Tuning a helical minibinder against a DUF2513 protein

A phenylalanine projects from a helix of the target, a DUF2513 domain-containing protein from Macrococcus hajekii. Together with residues on nearby strands it forms a nonpolar patch, bordered by lysines, acidic side chains and exposed backbone.

The target sequence, which may be one domain of the protein, is: MIKGDEVMKLNQDLVRELLLIVEEEKAISEPLTSFNFKEHEIFTRYTLEEVVYTFQKLKEANYIDFKASYGDGIIMFYQIGNLTWEGHKFLDTIRDDKVWREAKEETSKLKSVPINIISSVAAKLVESQLGL

The starting design, a minibinder of 69 residues, is: MTKLEREIQEVADQIEQSDDALPVMAQWLIFQARRGKVTGVFFESLAEFIEYAAYNKRLYKKYKELLAQ

Predicted complex (target, then binder):
């Protein structure tokens, strides 16, 4: 991946989009790898570097399984695994467009908010809307 | 860690990455071939597999050269 010269920031909307993609497309039983994912429409809106970086962070958060393989500093192959239990739970809290937008707005008052905090805010918003 | 030891470790890490990926790449290609899905994507992927396999071979050669120093 990009070494220390460029700072990658986690794109919150891309996080949500990739989780939705994994849920929808991994359920078709075929292995999801760069060989079949490289043609995905997501790459009309995000770079390969952004997408791979985000998948790596989702793996670190234990939301998905993911592995990238490099050659001469470029991405040669990657494998996208299933959502974990924690990944499903996280996605369910942010799945609704209105909840996601509101959770981001509430947390935008702070300059840098970990994504798990955004999820916690989203969960509280859902509870509030349901009168729980 | 010395410069040589660091370089050996870096090559070893690259070998591990490619060794892990190459069987999965091959398995995907075999699955598509057996299903008769031999399209443009298949041939692009085959080329990428061959390229990475060649890279893996060069890594092993480099690794041996470093160990001989």
């Amino acid at each position: 991946m990009i070494k220390g010269d460029e700072v990658m920031k986690l794109n919150q909307d891309l996080v949500r989009e990739l989780l939705l993609i994994v849920e929808e497309e991994k359920a078709i039983s075929e292995p999801l790898t760069s060989f079949n994912f490289k043609e995905h429409e997501i790459f009309t809106r995000y770079t390969l570097e952004e997408v791979v970086y985000t998948f790596q962070k989702l793996k670190e958060a234990n939301y998905i399984d993911f592995k990238a393989s490099y050659g001469d500093g470029i991405i040669m192959f990657y494998q996208i695994g299933n959502l974990t239990w924690e990944g499903h739970k996280f996605l369910d809290t942010i799945r609704d467009d209105k909840v996601w937008r509101e959770a981001k707005e509430e947390t935008s008052k702070l300059k840098s908010v970990p994504i798990n905090i955004i999820s916690s805010v989203a969960a509280k918003l859902v509870e509030s809307q349901l009168g729980l | 860690m010395t410069k040589l030891e660091r370089e050996i470790q870096e090559v070893a890490d690259q070998i591990e990455q490619s060794d892990d990926a190459l069987p999965v790449m091959a398995q995907w290609l075999i699955f598509q071939a057996r299903r008769g899905k031999v399209t443009g994507v298949f041939f692009e992927s085959l080329a990428e597999f061959i390229e990475y396999a060649a890279y893996n071979k060069r890594l092993y050669k480099k690794y041996k050269e470093l160990l001989a120093q």

All structures and binding changes here come from a model's predictions, not from laboratory measurement.

At the start, the binder covers that phenylalanine, target Phe35, with Met25 and Trp28 of its first helix and Ser45 and Glu48 of its second. Binder Gln17 and Tyr52 both hydrogen bond to the backbone of Tyr70, in a target strand. Every substitution is made in the binder, and each mutant is built on and compared with the running best, initially the starting design.

1. Changing alanine 21 to leucine, methionine 25 to isoleucine and serine 45 to glutamate makes the design far less likely to bind, by the model. The original residues cover the target's two phenylalanines: Ala21 meets Phe77, Ser45 meets Phe35, and Met25 spans both. Larger or branched side chains may crowd this patch, but the mutant cannot be placed reliably, and it is discarded.

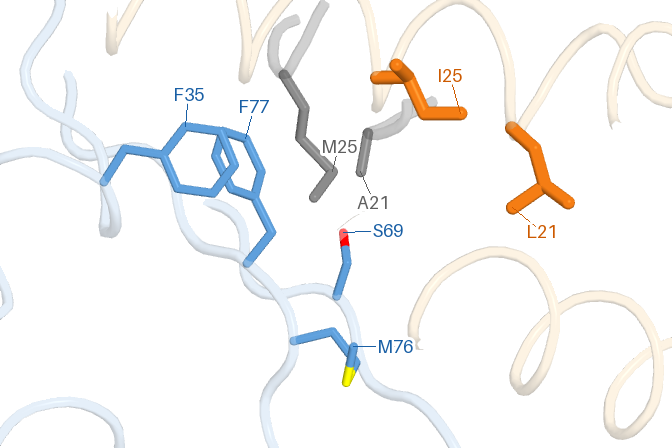
Methionine 25 to isoleucine and alanine 21 to leucine are overlaid on the earlier pose, with old side chains gray, new ones orange, and target residues including Phe35 and Phe77 blue. These views use one predicted model apiece and draw its polar contacts as dashes; the discussion ignores those that don't recur across predictions.

2. With arginine 35 to lysine and tyrosine 52 to phenylalanine, the mutant scores below the running best. The salt bridge from first-helix Arg35 to target Glu30 dwindles to a glancing contact. Phe52 still rests on target Ser69 and Met76 but, lacking a hydroxyl, loses the hydrogen bond to the Tyr70 backbone. Either loss could explain the decline.

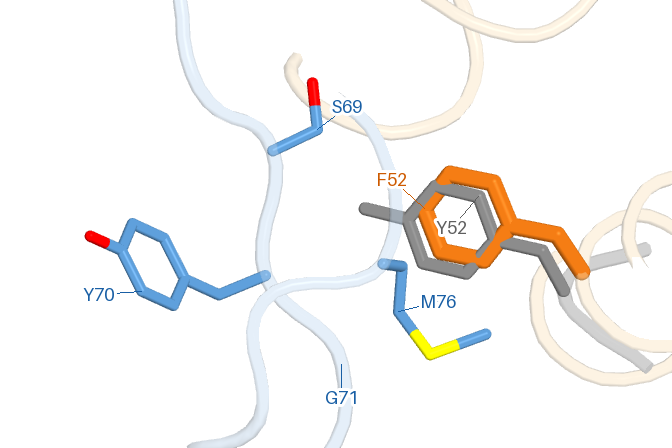
Tyrosine 52 to phenylalanine is shown beside target Ser69, Tyr70 and Met76.

3. Substituting glutamine 17 to aspartate, isoleucine 30 to valine and phenylalanine 43 to tyrosine leaves predicted binding about the same. Asp17 gives up a backbone hydrogen bond with target Ser69, yet still touches that residue and bonds to the Tyr70 backbone. Positions 30 and 43 make no consistent contact before or after. The starting design is retained.

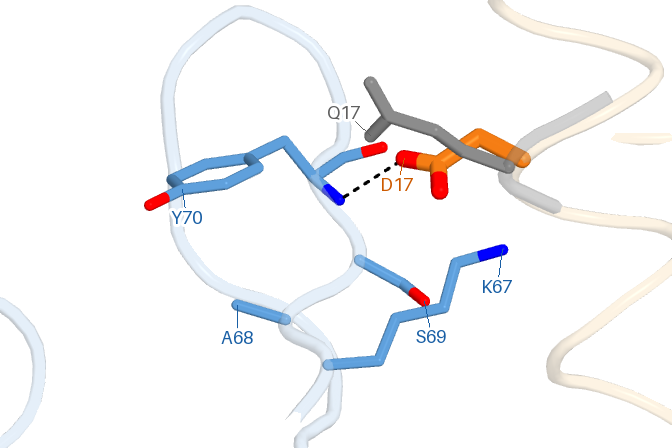
Glutamine 17 to aspartate appears with target residues Lys67 through Tyr70.

4. The combination of glutamine 17 to tyrosine, tyrosine 52 to methionine and tyrosine 55 to tryptophan is strongly disfavored by the calculation. All three original residues hydrogen bond to target backbone, the first two at Tyr70 and second-helix Tyr55 at Asp72. No dependable complex emerges, perhaps because so much of this polar network is altered together.

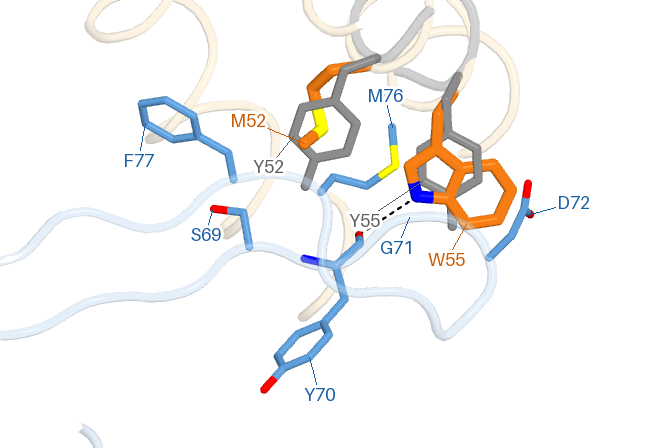
Tyrosine 52 to methionine and tyrosine 55 to tryptophan are drawn with target Ser69 through Asp72 and Met76.

5. Together, glutamine 17 to glutamate and glutamate 44 to arginine are predicted to boost binding. Glu17 keeps the hydrogen bond to target Tyr70 and now lies against that residue too, though the backbone bond with Ser69 goes. On the second helix, Arg44 turns a like-charge approach to target Glu39 into a salt bridge. Either gain might offset binder Ala21 losing touch with target Phe77. Both substitutions enter the running best.

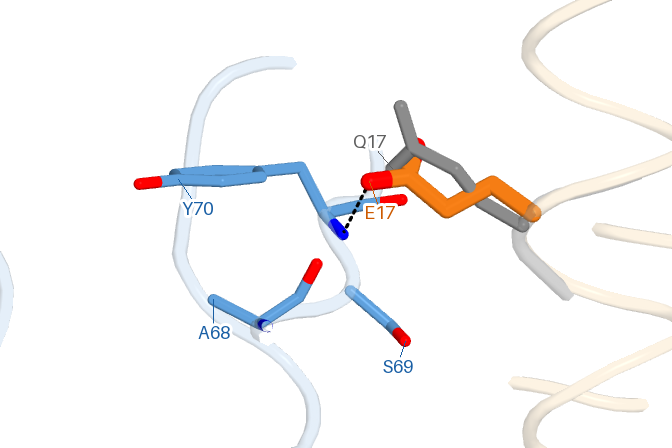
Glutamine 17 to glutamate is shown with target Ala68, Ser69 and Tyr70.

6. A mutant carrying aspartate 20 to asparagine, glutamate 48 to proline and tyrosine 55 to aspartate scores far below the running best. Asp20 and Glu48 pair with target Lys67 and Lys38, respectively, while Tyr55 lies over target Gly71 and Asp72. The new binding mode is uncertain, but chemistry suggests several costs: the lysines lose their charged partners, proline disturbs the second helix, and an acid approaches Asp72.

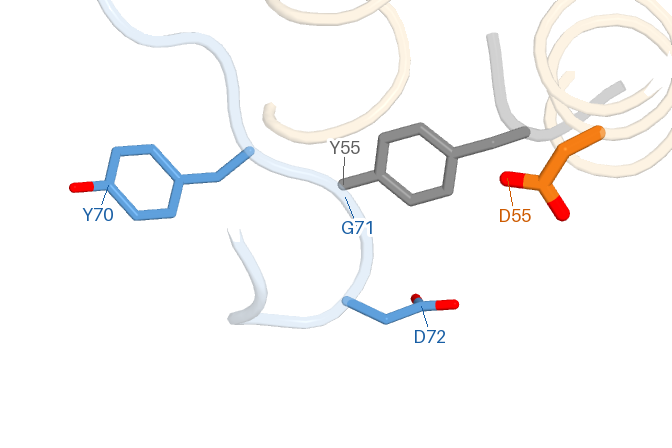
Tyrosine 55 to aspartate appears beside target Tyr70, Gly71 and Asp72.

7. Changing phenylalanine 31 to isoleucine, arginine 44 to glutamate and lysine 57 to alanine makes the design more likely to bind, by the model. Unlike its predecessor, first-helix Ile31 grazes target Pro31, while position 57 stays out of steady contact. Glu44 trades the bridge to target Glu39 for contact with Lys38, so that bridge appears dispensable. Elsewhere, binder Trp28 gains packing and a hydrogen bond with target Asn36, and binder Val41 reaches target Lys38, suggesting a better overall fit. All three substitutions are carried forward.

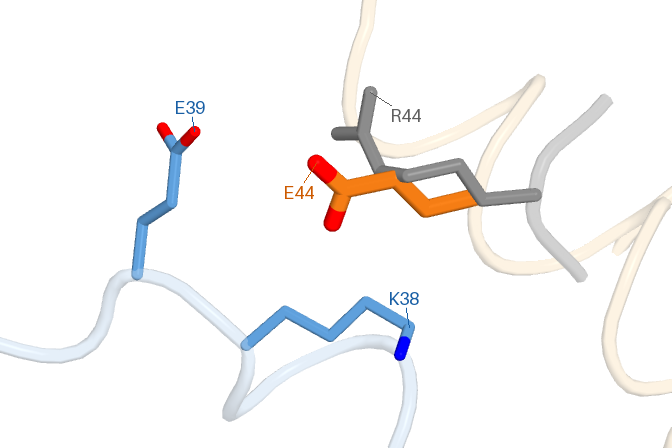
Arginine 44 to glutamate is drawn with target Lys38 and Glu39.

8. The set of glutamate 17 to isoleucine, serine 45 to tyrosine and glutamate 48 to aspartate is predicted to diminish binding sharply. Isoleucine's side chain cannot replace the hydrogen bond to target Tyr70, tyrosine may be too bulky where Ser45 meets target Phe35, and aspartate shortens the partner of target Lys38. Without a trustworthy structure, these effects cannot be separated.

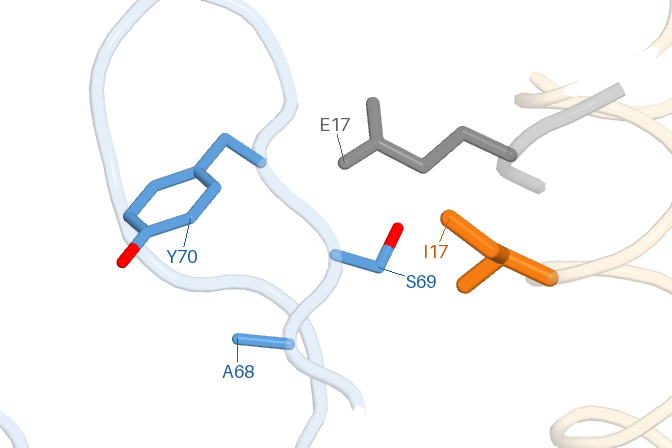
Glutamate 17 to isoleucine is shown near target Ala68, Ser69 and Tyr70.

9. Pairing methionine 25 to isoleucine with glutamine 27 to isoleucine is heavily disfavored by the calculation. In the running best, Met25 spans target Phe35 and Phe77, and nearby Gln27 touches target Pro31. As in mutant 1, a design with Ile25 finds no settled position, possibly because a side chain branched near the backbone lacks methionine's reach.

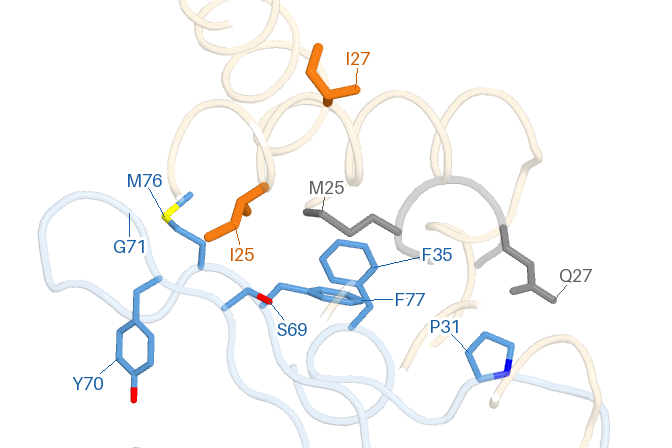
Methionine 25 to isoleucine and glutamine 27 to isoleucine are overlaid on the earlier pose, near target Pro31, Phe35 and Phe77.

10. With glutamate 44 to alanine, glutamate 48 to histidine and tyrosine 52 to arginine, the design is much less likely to bind, by the model. The second helix loses both acids that contact target Lys38, along with the ring that lies on target Ser69, Tyr70 and Met76. The complex is poorly defined, plausibly because two separate footholds are removed at once.

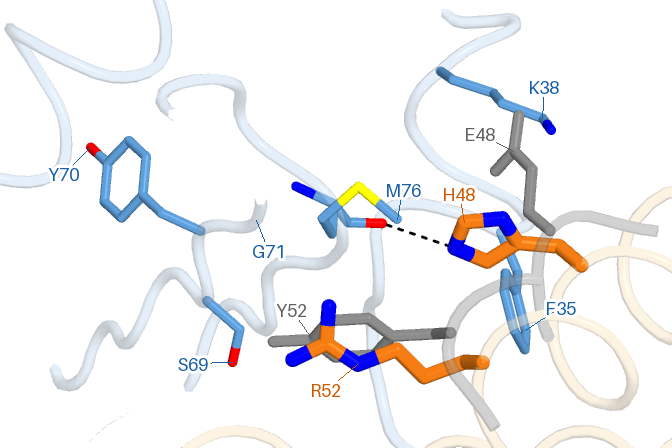
Tyrosine 52 to arginine and glutamate 48 to histidine appear with target Phe35, Lys38, Tyr70 and Met76.

11. Substituting tryptophan 28 to arginine, glutamate 51 to leucine and tyrosine 52 to serine gives a mutant that scores far below the running best. Trp28 normally covers target Phe35 and bonds to Asn36, while Glu51 and Tyr52 both touch target Met76. Removing two large rings probably strips away much of the packing, although the model offers no firm arrangement to confirm it.

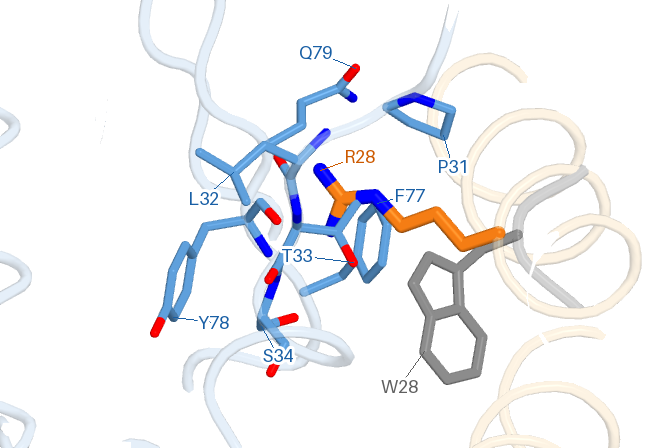
Tryptophan 28 to arginine is overlaid on the earlier pose, near target Pro31, Thr33, Phe77 and Gln79.

12. The pair arginine 35 to lysine and glutamate 48 to aspartate is favored by the calculation and joins the running best. The salt bridges to target Glu30 and Lys38 both survive, and Asp48 also touches target Phe35. Shorter side chains may seat the binder more snugly, even though its Glu44 again nears target Glu39. Mutants 2 and 8 each contain one of these substitutions, so their losses probably reflect the accompanying changes or a different background.

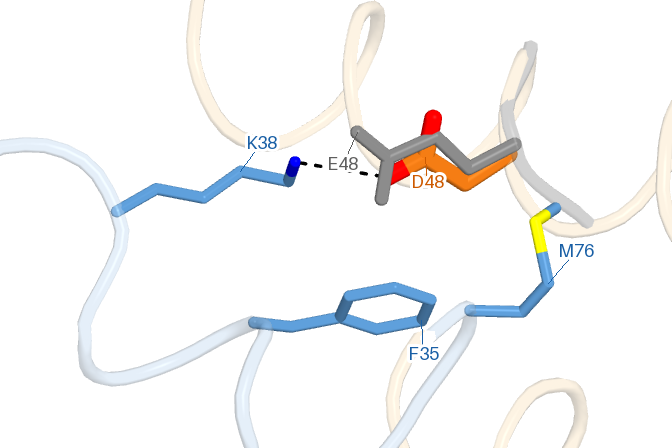
Glutamate 48 to aspartate is shown with target Phe35, Lys38 and Met76.

13. Changing methionine 25 to leucine and tyrosine 55 to methionine is predicted to diminish binding greatly. Leucine is nonpolar too, but its forked end may fit target Phe35 and Phe77 less well than methionine's flexible chain. Position 55 also loses the flat ring that rests on target Gly71. The mutant's placement is unreliable, and either substitution could be responsible.

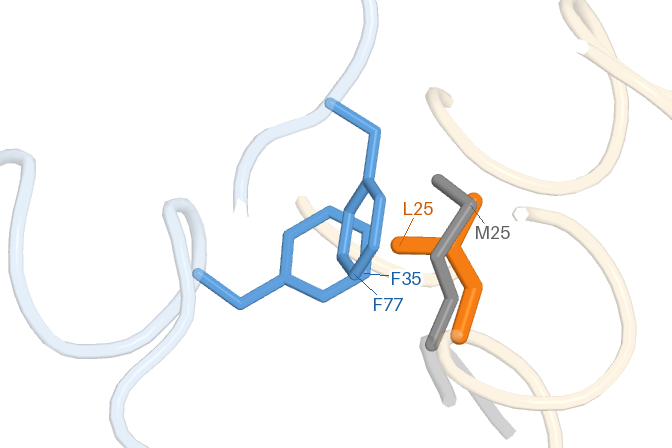
Methionine 25 to leucine is drawn beside target Phe35 and Phe77.

14. Combining methionine 25 to tryptophan with tyrosine 52 to glutamate leaves the design far less likely to bind, by the model. No convincing complex forms. Tryptophan may overfill the space by target Phe35 and Phe77, and glutamate is unlikely to reproduce tyrosine's packing on target Met76 together with its bond to the Tyr70 backbone.

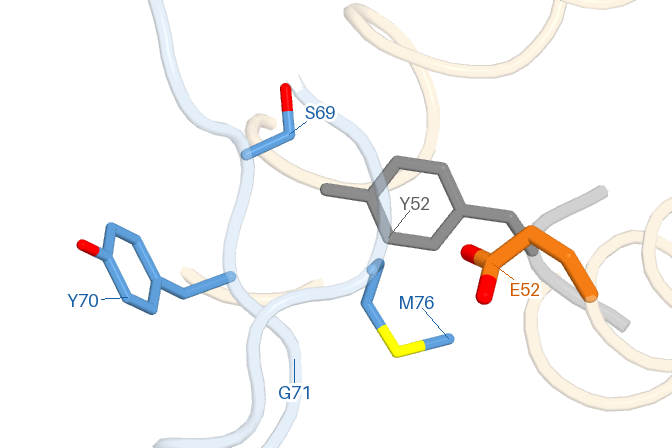
Tyrosine 52 to glutamate appears with target Ser69, Tyr70 and Met76.

15. The mutant with methionine 25 to valine and serine 45 to methionine scores far below the running best. Both positions meet target Phe35, from different helices. Valine is probably too short to span Phe35 and Phe77, and extra bulk at position 45 may obstruct more than it compensates. The resulting geometry is too uncertain to tell.

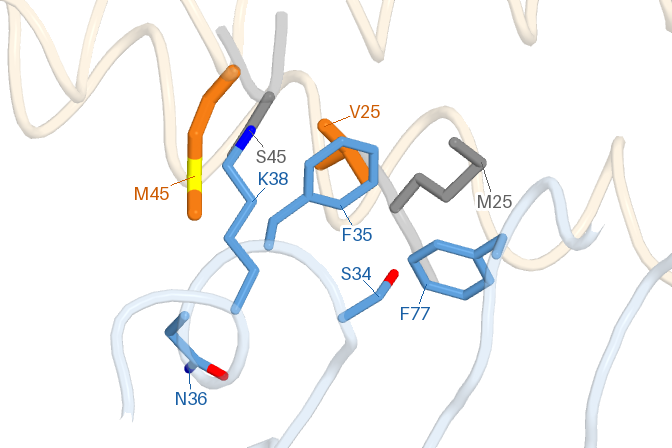
Methionine 25 to valine and serine 45 to methionine are shown with target Phe35, Asn36, Lys38 and Phe77.

16. Taken together, glutamate 17 to methionine, glutamine 27 to asparagine and arginine 58 to phenylalanine are strongly disfavored by the calculation. Met17 touches target Ser69 and Tyr70 but lacks the hydrogen bond. Asn27 no longer holds target Pro31, and second-helix Phe58 loses arginine's faint contact with target Asp72. Binder Trp28 also parts from target Pro31 and Asn36. These losses apparently outweigh a new salt bridge from binder Glu44 to target Lys38 and a hydrogen bond from binder Tyr55 to the Asp72 backbone.

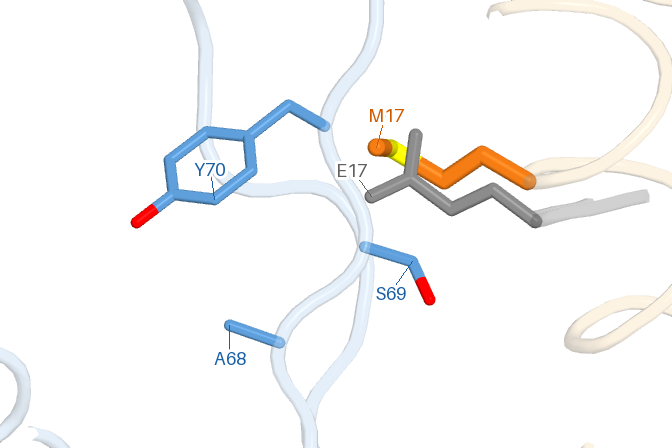
Glutamate 17 to methionine is drawn with target Ala68, Ser69 and Tyr70.

The best design overall is mutant 12, which scores far above the start and has a confidently predicted interface. It carries glutamine 17 to glutamate, phenylalanine 31 to isoleucine, arginine 35 to lysine, glutamate 48 to aspartate and lysine 57 to alanine.

Its sequence is: MTKLEREIQEVADQIEESDDALPVMAQWLIIQARKGKVTGVFFESLADFIEYAAYNARLYKKYKELLAQ

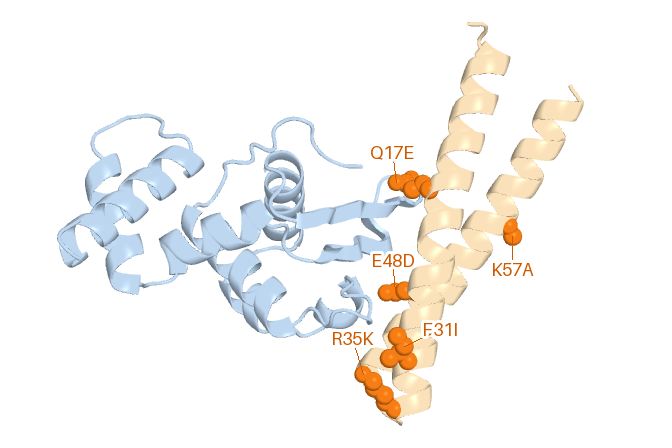
The whole final complex shows the target in pale blue, the binder in pale orange, and side chains that differ from the start as orange spheres.

The predictions favor a binder that fits closely over target Phe35 and Phe77. Flexible Met25 spans both rings, small Ala21 and Ser45 flank them, and Val24 and Trp28 extend the packing to target Pro31, with Trp28 also bonding to target Asn36. Along the target strand, they favor side chains that can hydrogen bond to the Tyr70 backbone: tyrosine at binder position 52 and a polar residue such as glutamate at 17. Binder Tyr55 adds a ring over target Gly71. Around the rim, the favored charges are complementary, with acids at binder positions 20 and 48 facing target Lys67 and Lys38, and a base at 35 facing target Glu30. Position 44 accepts either charge.

The calculations argue against branched or bulky replacements for Met25, larger residues at 45, nonpolar residues at 17, loss of the acid at 48, and replacement of Trp28, Tyr52 or Tyr55. Because every mutant combines substitutions, these preferences are inferences, best supported at positions 25 and 52, where many different replacements all accompany weaker predicted binding.